Substitutions in an antibody Fv modelled against a barstar domain-containing protein

The starting design is an antibody Fv that sits across acidic helices and neighboring loops of a barstar (barnase inhibitor) domain-containing protein from Bacilli.

Target sequence: MIKNEISRVNTIDILELEKNAKKNECYIVNIRGGNIQTKKIFLELMTEKFLLPDSTGWDSFTDWMTDLSWIDNPCFCIIIKDYTDFLKKDIESKEIVMEIFKEDILPFWENGVTQTVVEGKPRSFKVYLVK

Starting design: VH: EVQLVESGAEVKKPGSSVKVSCKASGGSFSNYVISWVRQAPGQGLEWMGRILPIYGKARYAQKFQGRVTITADESTSTAYMELSSLRSEDTAVYYCARALTRDRYTTFAYWGQGTTVTVSS VL: QSALTQPASVSGSLGQSVTISCTGTSSVVKRLRYVSWYQQHPGKAPNLMIYDSKRASGVSNRFSGSKSGNTASLTISGLQAEDEADYYCSSRDYAVPAVFGGGTKLTVL

Predicted complex (target, then binder):
């Protein structure tokens, strides 16, 4: 049974998390949180990292993150380093991003995909918040 | 001004297929999501699927599994919806609709006039 | 069947106000997001009226939208005969662009 969640982890744990994700052939996305201070920069980075077709707003971002049919990996792993500094100059966006992951993206890949997508298969999707 | 013009009414026998076209004019086509929504007589609106023409991949509601195909032709600014293995309950008005903005997929700002498809023996 | 619940009908007298509700069910739509309202006259395509409590271009200020908790509301003030139509709400459901309510028939008395 897949359980997708957002987890807080220490810097010391990153190497083991990455090793396990690589072993499981997960699609791994590393984000330096300190470099991300606006909605625009966040969406641009996610578009690049996940090869999204278009992501200029929260609606389109959510739509494509619950598609990902162009990525064949059996699981996903996002590691947000410097989480304390991530979007600290744009707290409203920080809250929205976490809400989208918690309420839309993670539940979709946990089980919602089987009810909304033809031949949809659950995939593990982990989000790690470092420090 | 954005306009969506759909193909004409169709009368079909059970088991056949229908392909409805939706030609866009007066604005950008390729970067905006086109959705297909149907309405059976006396019933509400039912989302069938969508396409982002520049990307070329479609997404469908589970109910239409294996029966619907949505495509787009950028050169003619035309989207298509094909529904196969028609049944009498597929009798409905079929609308195409364009998203309000490139990043707002859940808001249908521009609608075609509707294409009536009647499935009868 | 519908993930969004609307009353089947509402009525109001000319010049009065009415409110149409749209409520997400806890089993399918746990939280309303990106709510839109559409007006549909008989034989016509739907017309976008409200999105995220904003009026679409050209829509009278007699129409307003609001949301509280898991319920969205469309309020029409100063009812006119032309307001007699069917009204649909929509909301996002995970990755699909829209889930529609069952519709509300507004009768102007």
């Amino acid at each position: 049974m897949i359980k997708n969640e957002i987890s807080r982890v220490n810097t010391i744990d990153i190497l083991e998390l990455e090793k396990n994700a690589k072993k499981n052939e997960c699609y791994i996305v590393n984000i330096r949180g300190g470099n991300i201070q606006t909605k625009k920069i966040f969406l641009e980075l996610m578009t690049e990292k996940f090869l999204l077709p278009d992501s200029t707003g929260w609606d389109s971002f959510t739509d494509w993150m619950t598609d990902l049919s162009w990525i064949d990996n059996p699981c996903f792993c996002i590691i947000i380093k410097d989480y304390t500094d991530f979007l600290k100059k744009d707290i409203e966006s920080k809250e929205i991003v976490m809400e989208i992951f918690k309420e839309d993206i993670l539940p979709f890949w946990e089980n919602g995909v089987t009810q909304t997508v033809v031949e949809g298969k659950p995939r593990s999707f982990k989000v790690y918040l470092v420090k | 001004e954005v306009q969506l013009v759909e193909s004409g009414a169709e009368v079909k026998k059970p088991g056949s297929s229908v392909k409805v076209s939706c030609k866009a004019s007066g604005g950008s086509f390729s970067n905006y999501v086109i959705s297909w929504v149907r309405q059976a007589p006396g019933q509400g609106l039912e989302w069938m699927g969508r396409i982002l023409p520049i990307y070329g991949k479609a997404r469908y509601a589970q109910k239409f599994q294996g029966r619907v195909t949505i495509t787009a032709d950028e050169s003619t600014s035309t989207a298509y919806m094909e529904l196969s293995s028609l049944r009498s309950e597929d009798t409905a008005v079929y609308y195409c609709a364009r998203a309000l903005t490139r990043d707002r997929y859940t808001t249908f700002a521009y609608w075609g006039q509707g294409t009536t498809v009647t499935v009868s023996s | 069947q519908s993930a969004l619940t609307q009353p089947a009908s509402v009525s109001g007298s000319l010049g009065q106000s009415v409110t149409i509700s749209c409520t997400g069910t806890s089993s399918v739509v746990k939280r309303l997001r990106y709510v839109s309202w559409y007006q549909q006259h008989p034989g016509k395509a739907p017309n976008l009226m409200i999105y995220d409590s904003k009026r679409a271009s050209g829509v009278s200020n007699r129409f307003s939208g609001s949301k509280s908790g898991n319920t969205a509301s469309l309020t029409i003030s100063g009812l006119q005969a032309e307001d007699e139509a069917d009204y649909y709400c929509s909301s996002r459901d995970y990755a699909v662009p829209a889930v529609f309510g069952g519709g509300t028939k507004l009768t102007v008395l």

All structures and outcomes here come from computation, with no assay behind them. Numbering runs sequentially along each chain and follows no antibody convention.

Heavy-chain R50, R59 and R104 and light-chain R92 form salt bridges with target D59, D63 or both, while light-chain R31 and R33 pair with target E99 and D104, respectively. Heavy-chain L52, Y55 and Y105 gather around target W64, and light-chain Y94 and A95 rest against target F108. Each step modifies the incumbent, the best design so far, and is compared with it.

Step 1. Heavy-chain Y105F is predicted to leave binding about unchanged. This CDR-H3 residue loses its hydrogen bond to target W64 but keeps its backbone bond to D59 and its packing against S60, D63 and W64. The hydroxyl appears dispensable, although the incumbent retains tyrosine.

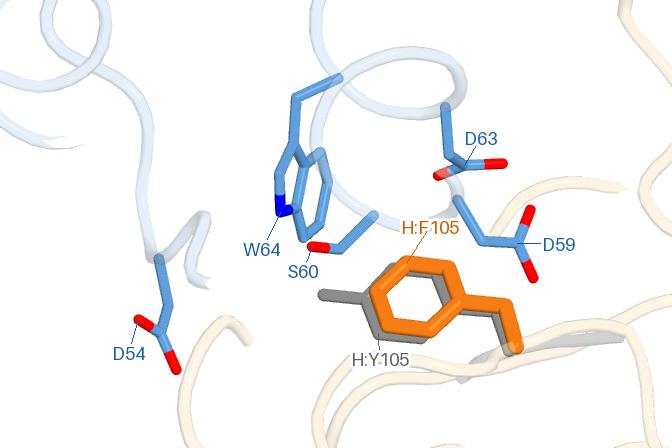
Heavy-chain Y105F near target D54, D59, S60, D63 and W64, with the old side chain gray, the new one orange and target residues blue. These views use one predicted model apiece and draw its polar contacts as dashes; the description keeps to bonds found in a majority of the models.

Step 2. Heavy-chain T106N is computed to be unfavorable and is dropped. In CDR-H3, threonine lies against target D59 and hydrogen-bonds to it through both backbone and side chain, whereas asparagine hardly reaches it. The longer amide probably cannot reproduce the hydroxyl's geometry.

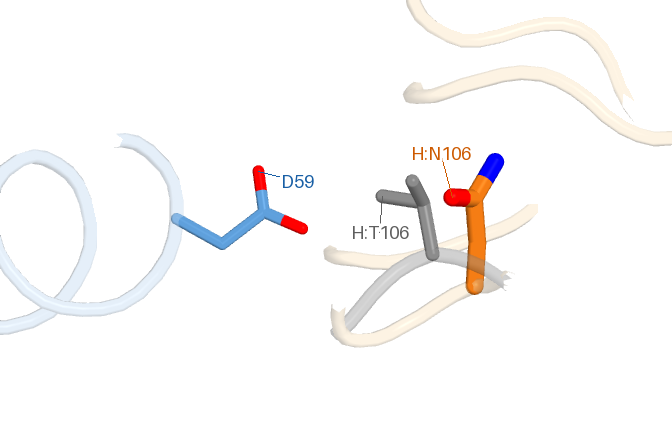
Heavy-chain T106N beside target D59, with the old binder superimposed on the new pose.

Step 3. Heavy-chain A58T is predicted to improve binding greatly and enters the incumbent. Neither residue at this CDR-H2 position makes a lasting target contact, but the pose shifts. Heavy-chain Y55 gains a hydrogen bond to target D54, and heavy-chain K57 a salt bridge to target D63, while heavy-chain R50 and Y105 lose contact with target W64. The β-branched threonine may act indirectly, by repositioning its loop.

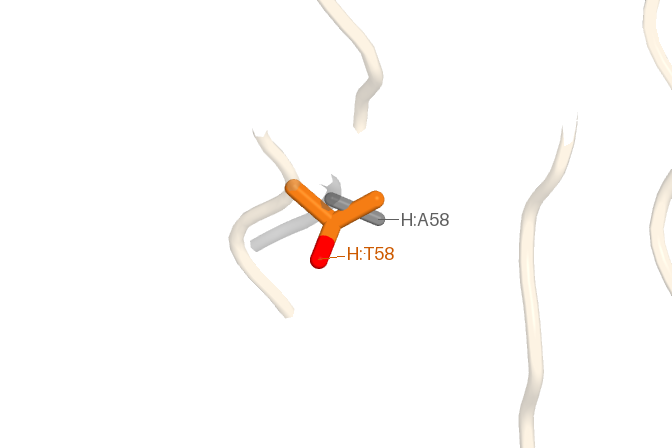
Heavy-chain A58T, with the old binder superimposed on the new pose and no target residue near enough to draw.

Step 4. Heavy-chain I54L is computed to be neutral and is not kept. Neither isomer engages the target consistently from this CDR-H2 site. Added packing of heavy-chain D103 against target W58 and D59 brings no evident benefit.

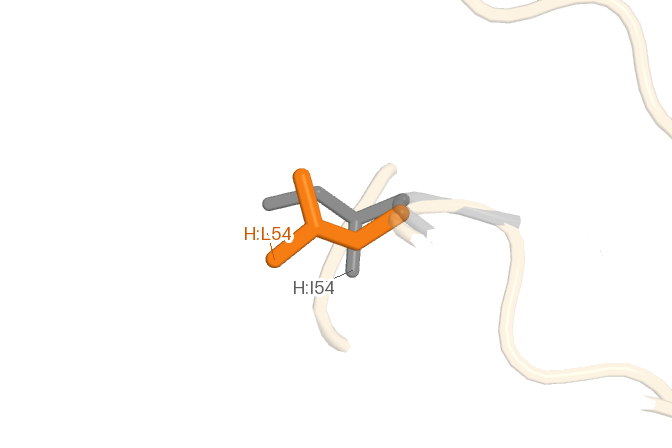
Heavy-chain I54L, with no target residue within drawing range.

Step 5. Light-chain P97I is computed to be favorable and is carried forward. This CDR-L3 position has no stable target contact before or after. However, neighboring light-chain V96 now meets target D63 and heavy-chain D103 meets target D59, while light-chain R33 loses a salt bridge to target E99. Releasing proline's backbone constraint may let the loop settle differently.

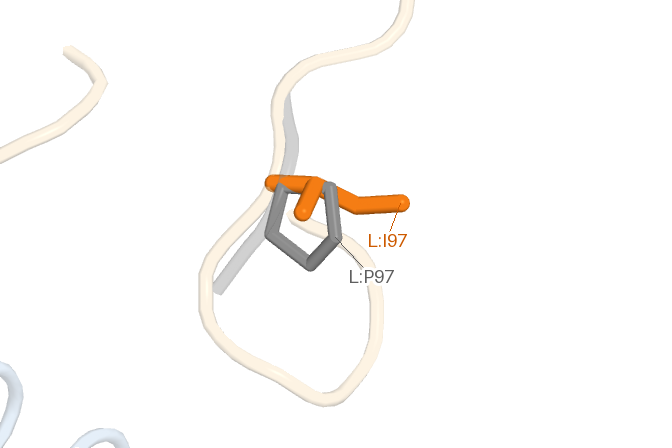
Light-chain P97I, with no target residue close enough to show.

Step 6. Light-chain D93F is predicted to impair binding severely and is rejected. The CDR-L3 aspartate only grazes target D104, and phenylalanine only grazes target D63, so the contacts do not explain the penalty.

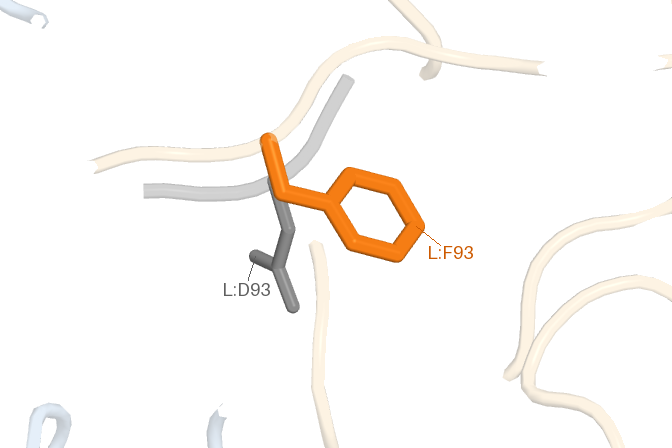
Light-chain D93F, with the old binder overlaid on the new pose and no target residue near enough to draw.

Step 7. Heavy-chain D103R is computed to be strongly unfavorable, and the incumbent stands. The CDR-H3 aspartate fits against target G57, W58 and D59 and hydrogen-bonds to the backbone of W58, D59 and S60. With arginine, no reliable placement of the Fv emerges. The carboxylate probably caps exposed backbone amides at the start of a target helix, a role unsuited to a long cation.

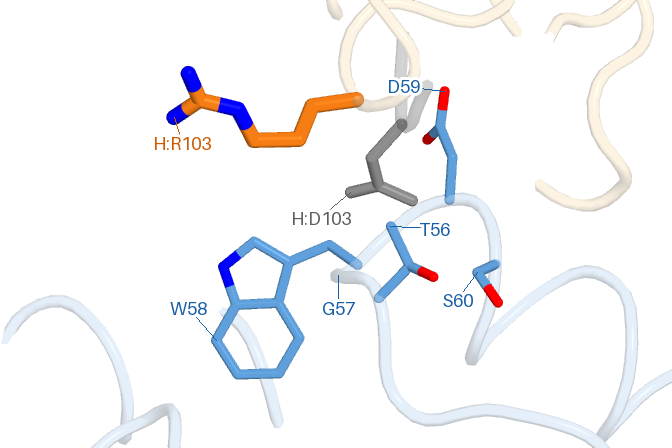
Heavy-chain D103R overlaid on the earlier design's pose, with target T56 through S60.

Step 8. Light-chain A95S makes little difference to predicted binding and is set aside. Both side chains contact target F108 from CDR-L3, suggesting that this small-residue site tolerates a hydroxyl without profiting from it.

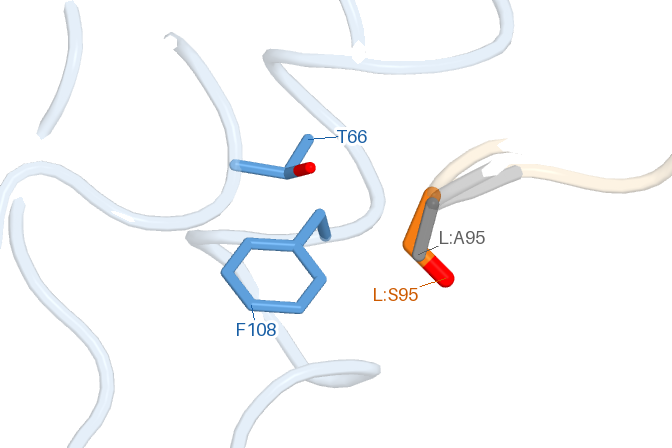
Light-chain A95S beside target T66 and F108.

Step 9. Heavy-chain D103Y is predicted to impair binding greatly and is discarded. Tyrosine leans on target T56 and S60 but makes none of aspartate's hydrogen bonds to the target backbone. Aromatic packing seems a poor replacement for that compact polar network.

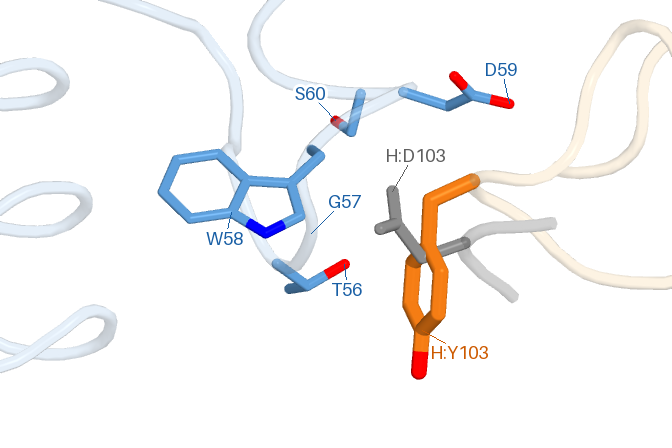
Heavy-chain D103Y with target T56 through S60.

Step 10. For heavy-chain D103Q, the computed effect is strongly unfavorable, so aspartate stays. The variant's pose is too uncertain to assign contacts. Glutamine can accept hydrogen bonds, which suggests that gripping the backbone of target W58 through S60 also takes aspartate's charge, its short reach or both.

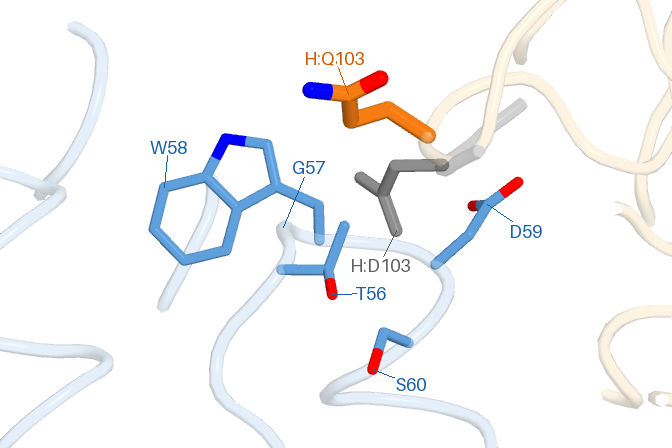
Heavy-chain D103Q overlaid on the earlier design's pose, with target T56 through S60.

Step 11. Heavy-chain R104K is computed to be neutral and is not adopted. Despite its initial salt bridge, this CDR-H3 arginine now only brushes target D59, as does lysine. Exchanging cations at so marginal a contact plausibly costs little.

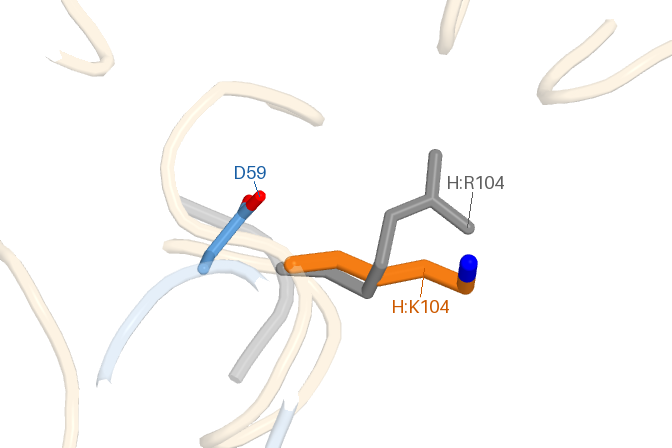
Heavy-chain R104K beside target D59.

Step 12. With heavy-chain R102G, predicted binding holds level and the incumbent remains. Glycine gives up only a glancing contact with target T56, so this CDR-H3 arginine appears to contribute little, despite the acidic surface nearby.

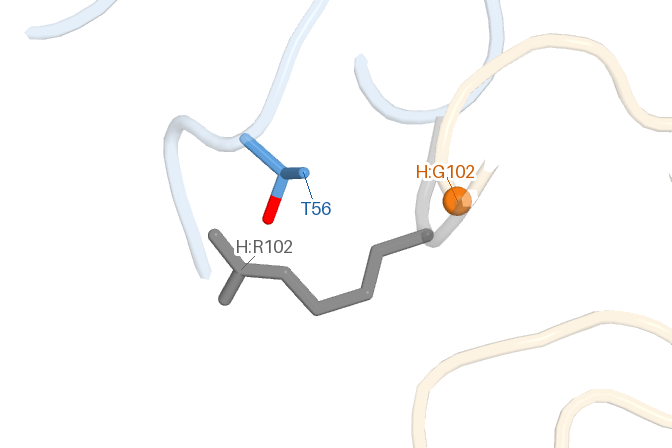
Heavy-chain R102G beside target T56.

Step 13. Heavy-chain K57N has no appreciable computed effect and is not retained. The CDR-H2 lysine forms salt bridges with target D63 and D67. Asparagine loses both but hydrogen-bonds to target D63 and still touches W64, which may compensate.

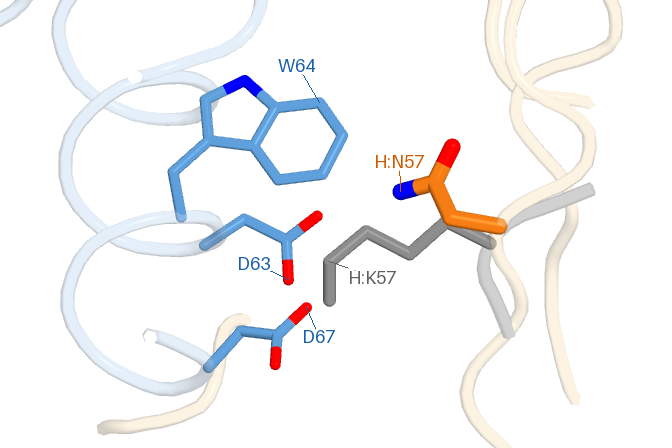
Heavy-chain K57N with target D63, W64 and D67.

Step 14. Light-chain D93R is predicted to leave binding much the same and is passed over. A faint contact with target D104 gives way to one with Q115. Since charge reversal is tolerated, the penalty in step 6 more likely reflects phenylalanine's rigid, nonpolar ring than the loss of the acid.

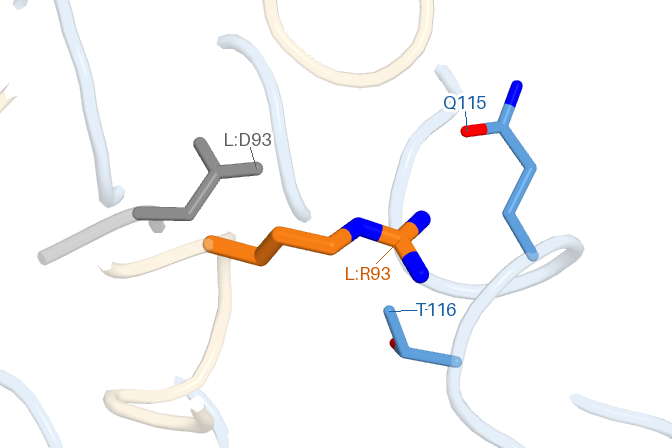
Light-chain D93R with target Q115 and T116.

Step 15. Light-chain Y94N is computed to be neutral, leaving tyrosine in place. The CDR-L3 ring spans target D104, F108 and G112, whereas asparagine reaches only D104. The broader aromatic contact apparently adds little.

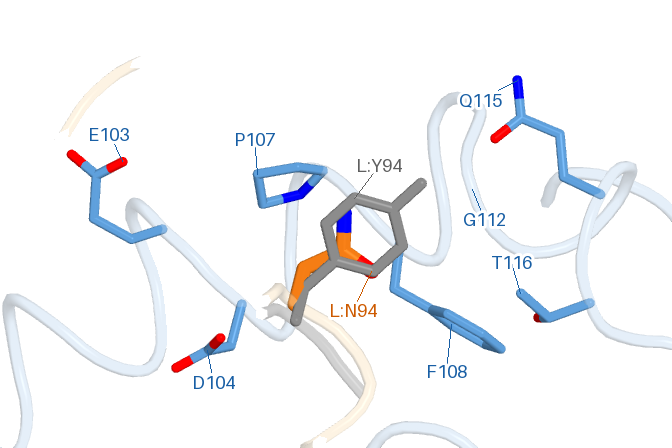
Light-chain Y94N among target residues including D104, P107, F108 and G112.

Step 16. Light-chain R33K scarcely alters predicted binding and is not taken up. Lysine preserves the CDR-L1 salt bridge to target D104 and adds one to E103. Either cation seems to suit this acidic patch.

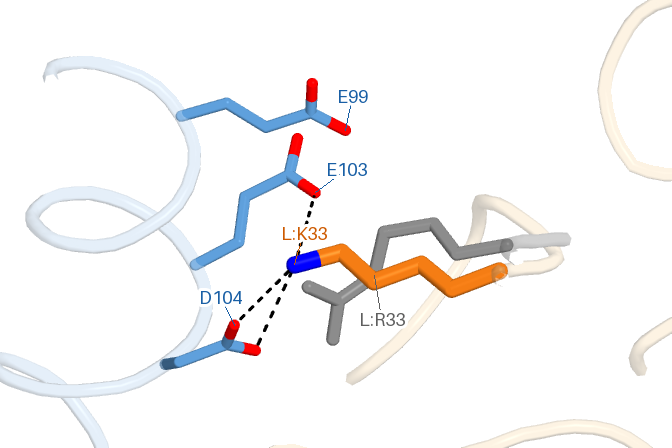
Light-chain R33K with target E99, E103 and D104.

Step 17. Heavy-chain R50N is predicted to impair binding and is rejected. The CDR-H2 arginine forms a salt bridge with target D63, while asparagine makes no persistent target contact. It probably lacks both the reach and the charge needed here.

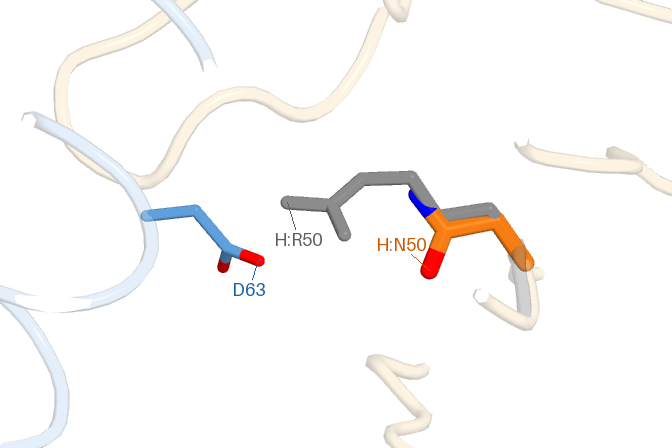
Heavy-chain R50N beside target D63.

The best design overall is the incumbent from step 5, carrying heavy-chain A58T and light-chain P97I. It is predicted to bind far better than the starting design, and its interface is modelled with confidence.

Final design: VH: EVQLVESGAEVKKPGSSVKVSCKASGGSFSNYVISWVRQAPGQGLEWMGRILPIYGKTRYAQKFQGRVTITADESTSTAYMELSSLRSEDTAVYYCARALTRDRYTTFAYWGQGTTVTVSS VL: QSALTQPASVSGSLGQSVTISCTGTSSVVKRLRYVSWYQQHPGKAPNLMIYDSKRASGVSNRFSGSKSGNTASLTISGLQAEDEADYYCSSRDYAVIAVFGGGTKLTVL

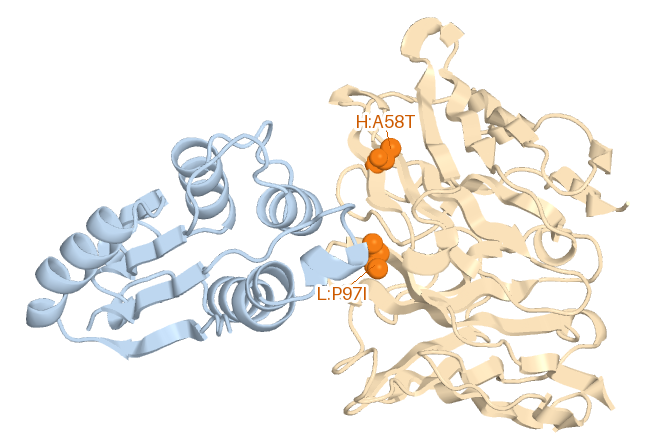
The whole final complex, with the target pale blue, the binder pale orange and the side chains of heavy-chain A58T and light-chain P97I as orange spheres.

The predictions favor a binder that combines one precisely placed acid with cations facing the target's carboxylates. The clearest preferences are aspartate at heavy-chain 103, against the backbone of target W58 through S60, and arginine at heavy-chain 50, reaching target D63. Threonine is preferred to asparagine at heavy-chain 106, at least in the starting pose. Heavy-chain Y55 and R59 and light-chain R31, R92 and V96 also support the modelled interface, but their side-chain requirements are untested.

Both computed gains arise just outside the contact surface, where threonine at heavy-chain 58 and isoleucine at light-chain 97 probably help position their neighbors. Several direct contacts are permissive: heavy-chain 105 accepts tyrosine or phenylalanine, light-chain 33 arginine or lysine, and light-chain 95 alanine or serine, while heavy-chain 57 and light-chain 94 tolerate asparagine. The predictions disfavor arginine, tyrosine or glutamine at heavy-chain 103, asparagine at heavy-chain 50 or 106, and phenylalanine at light-chain 93.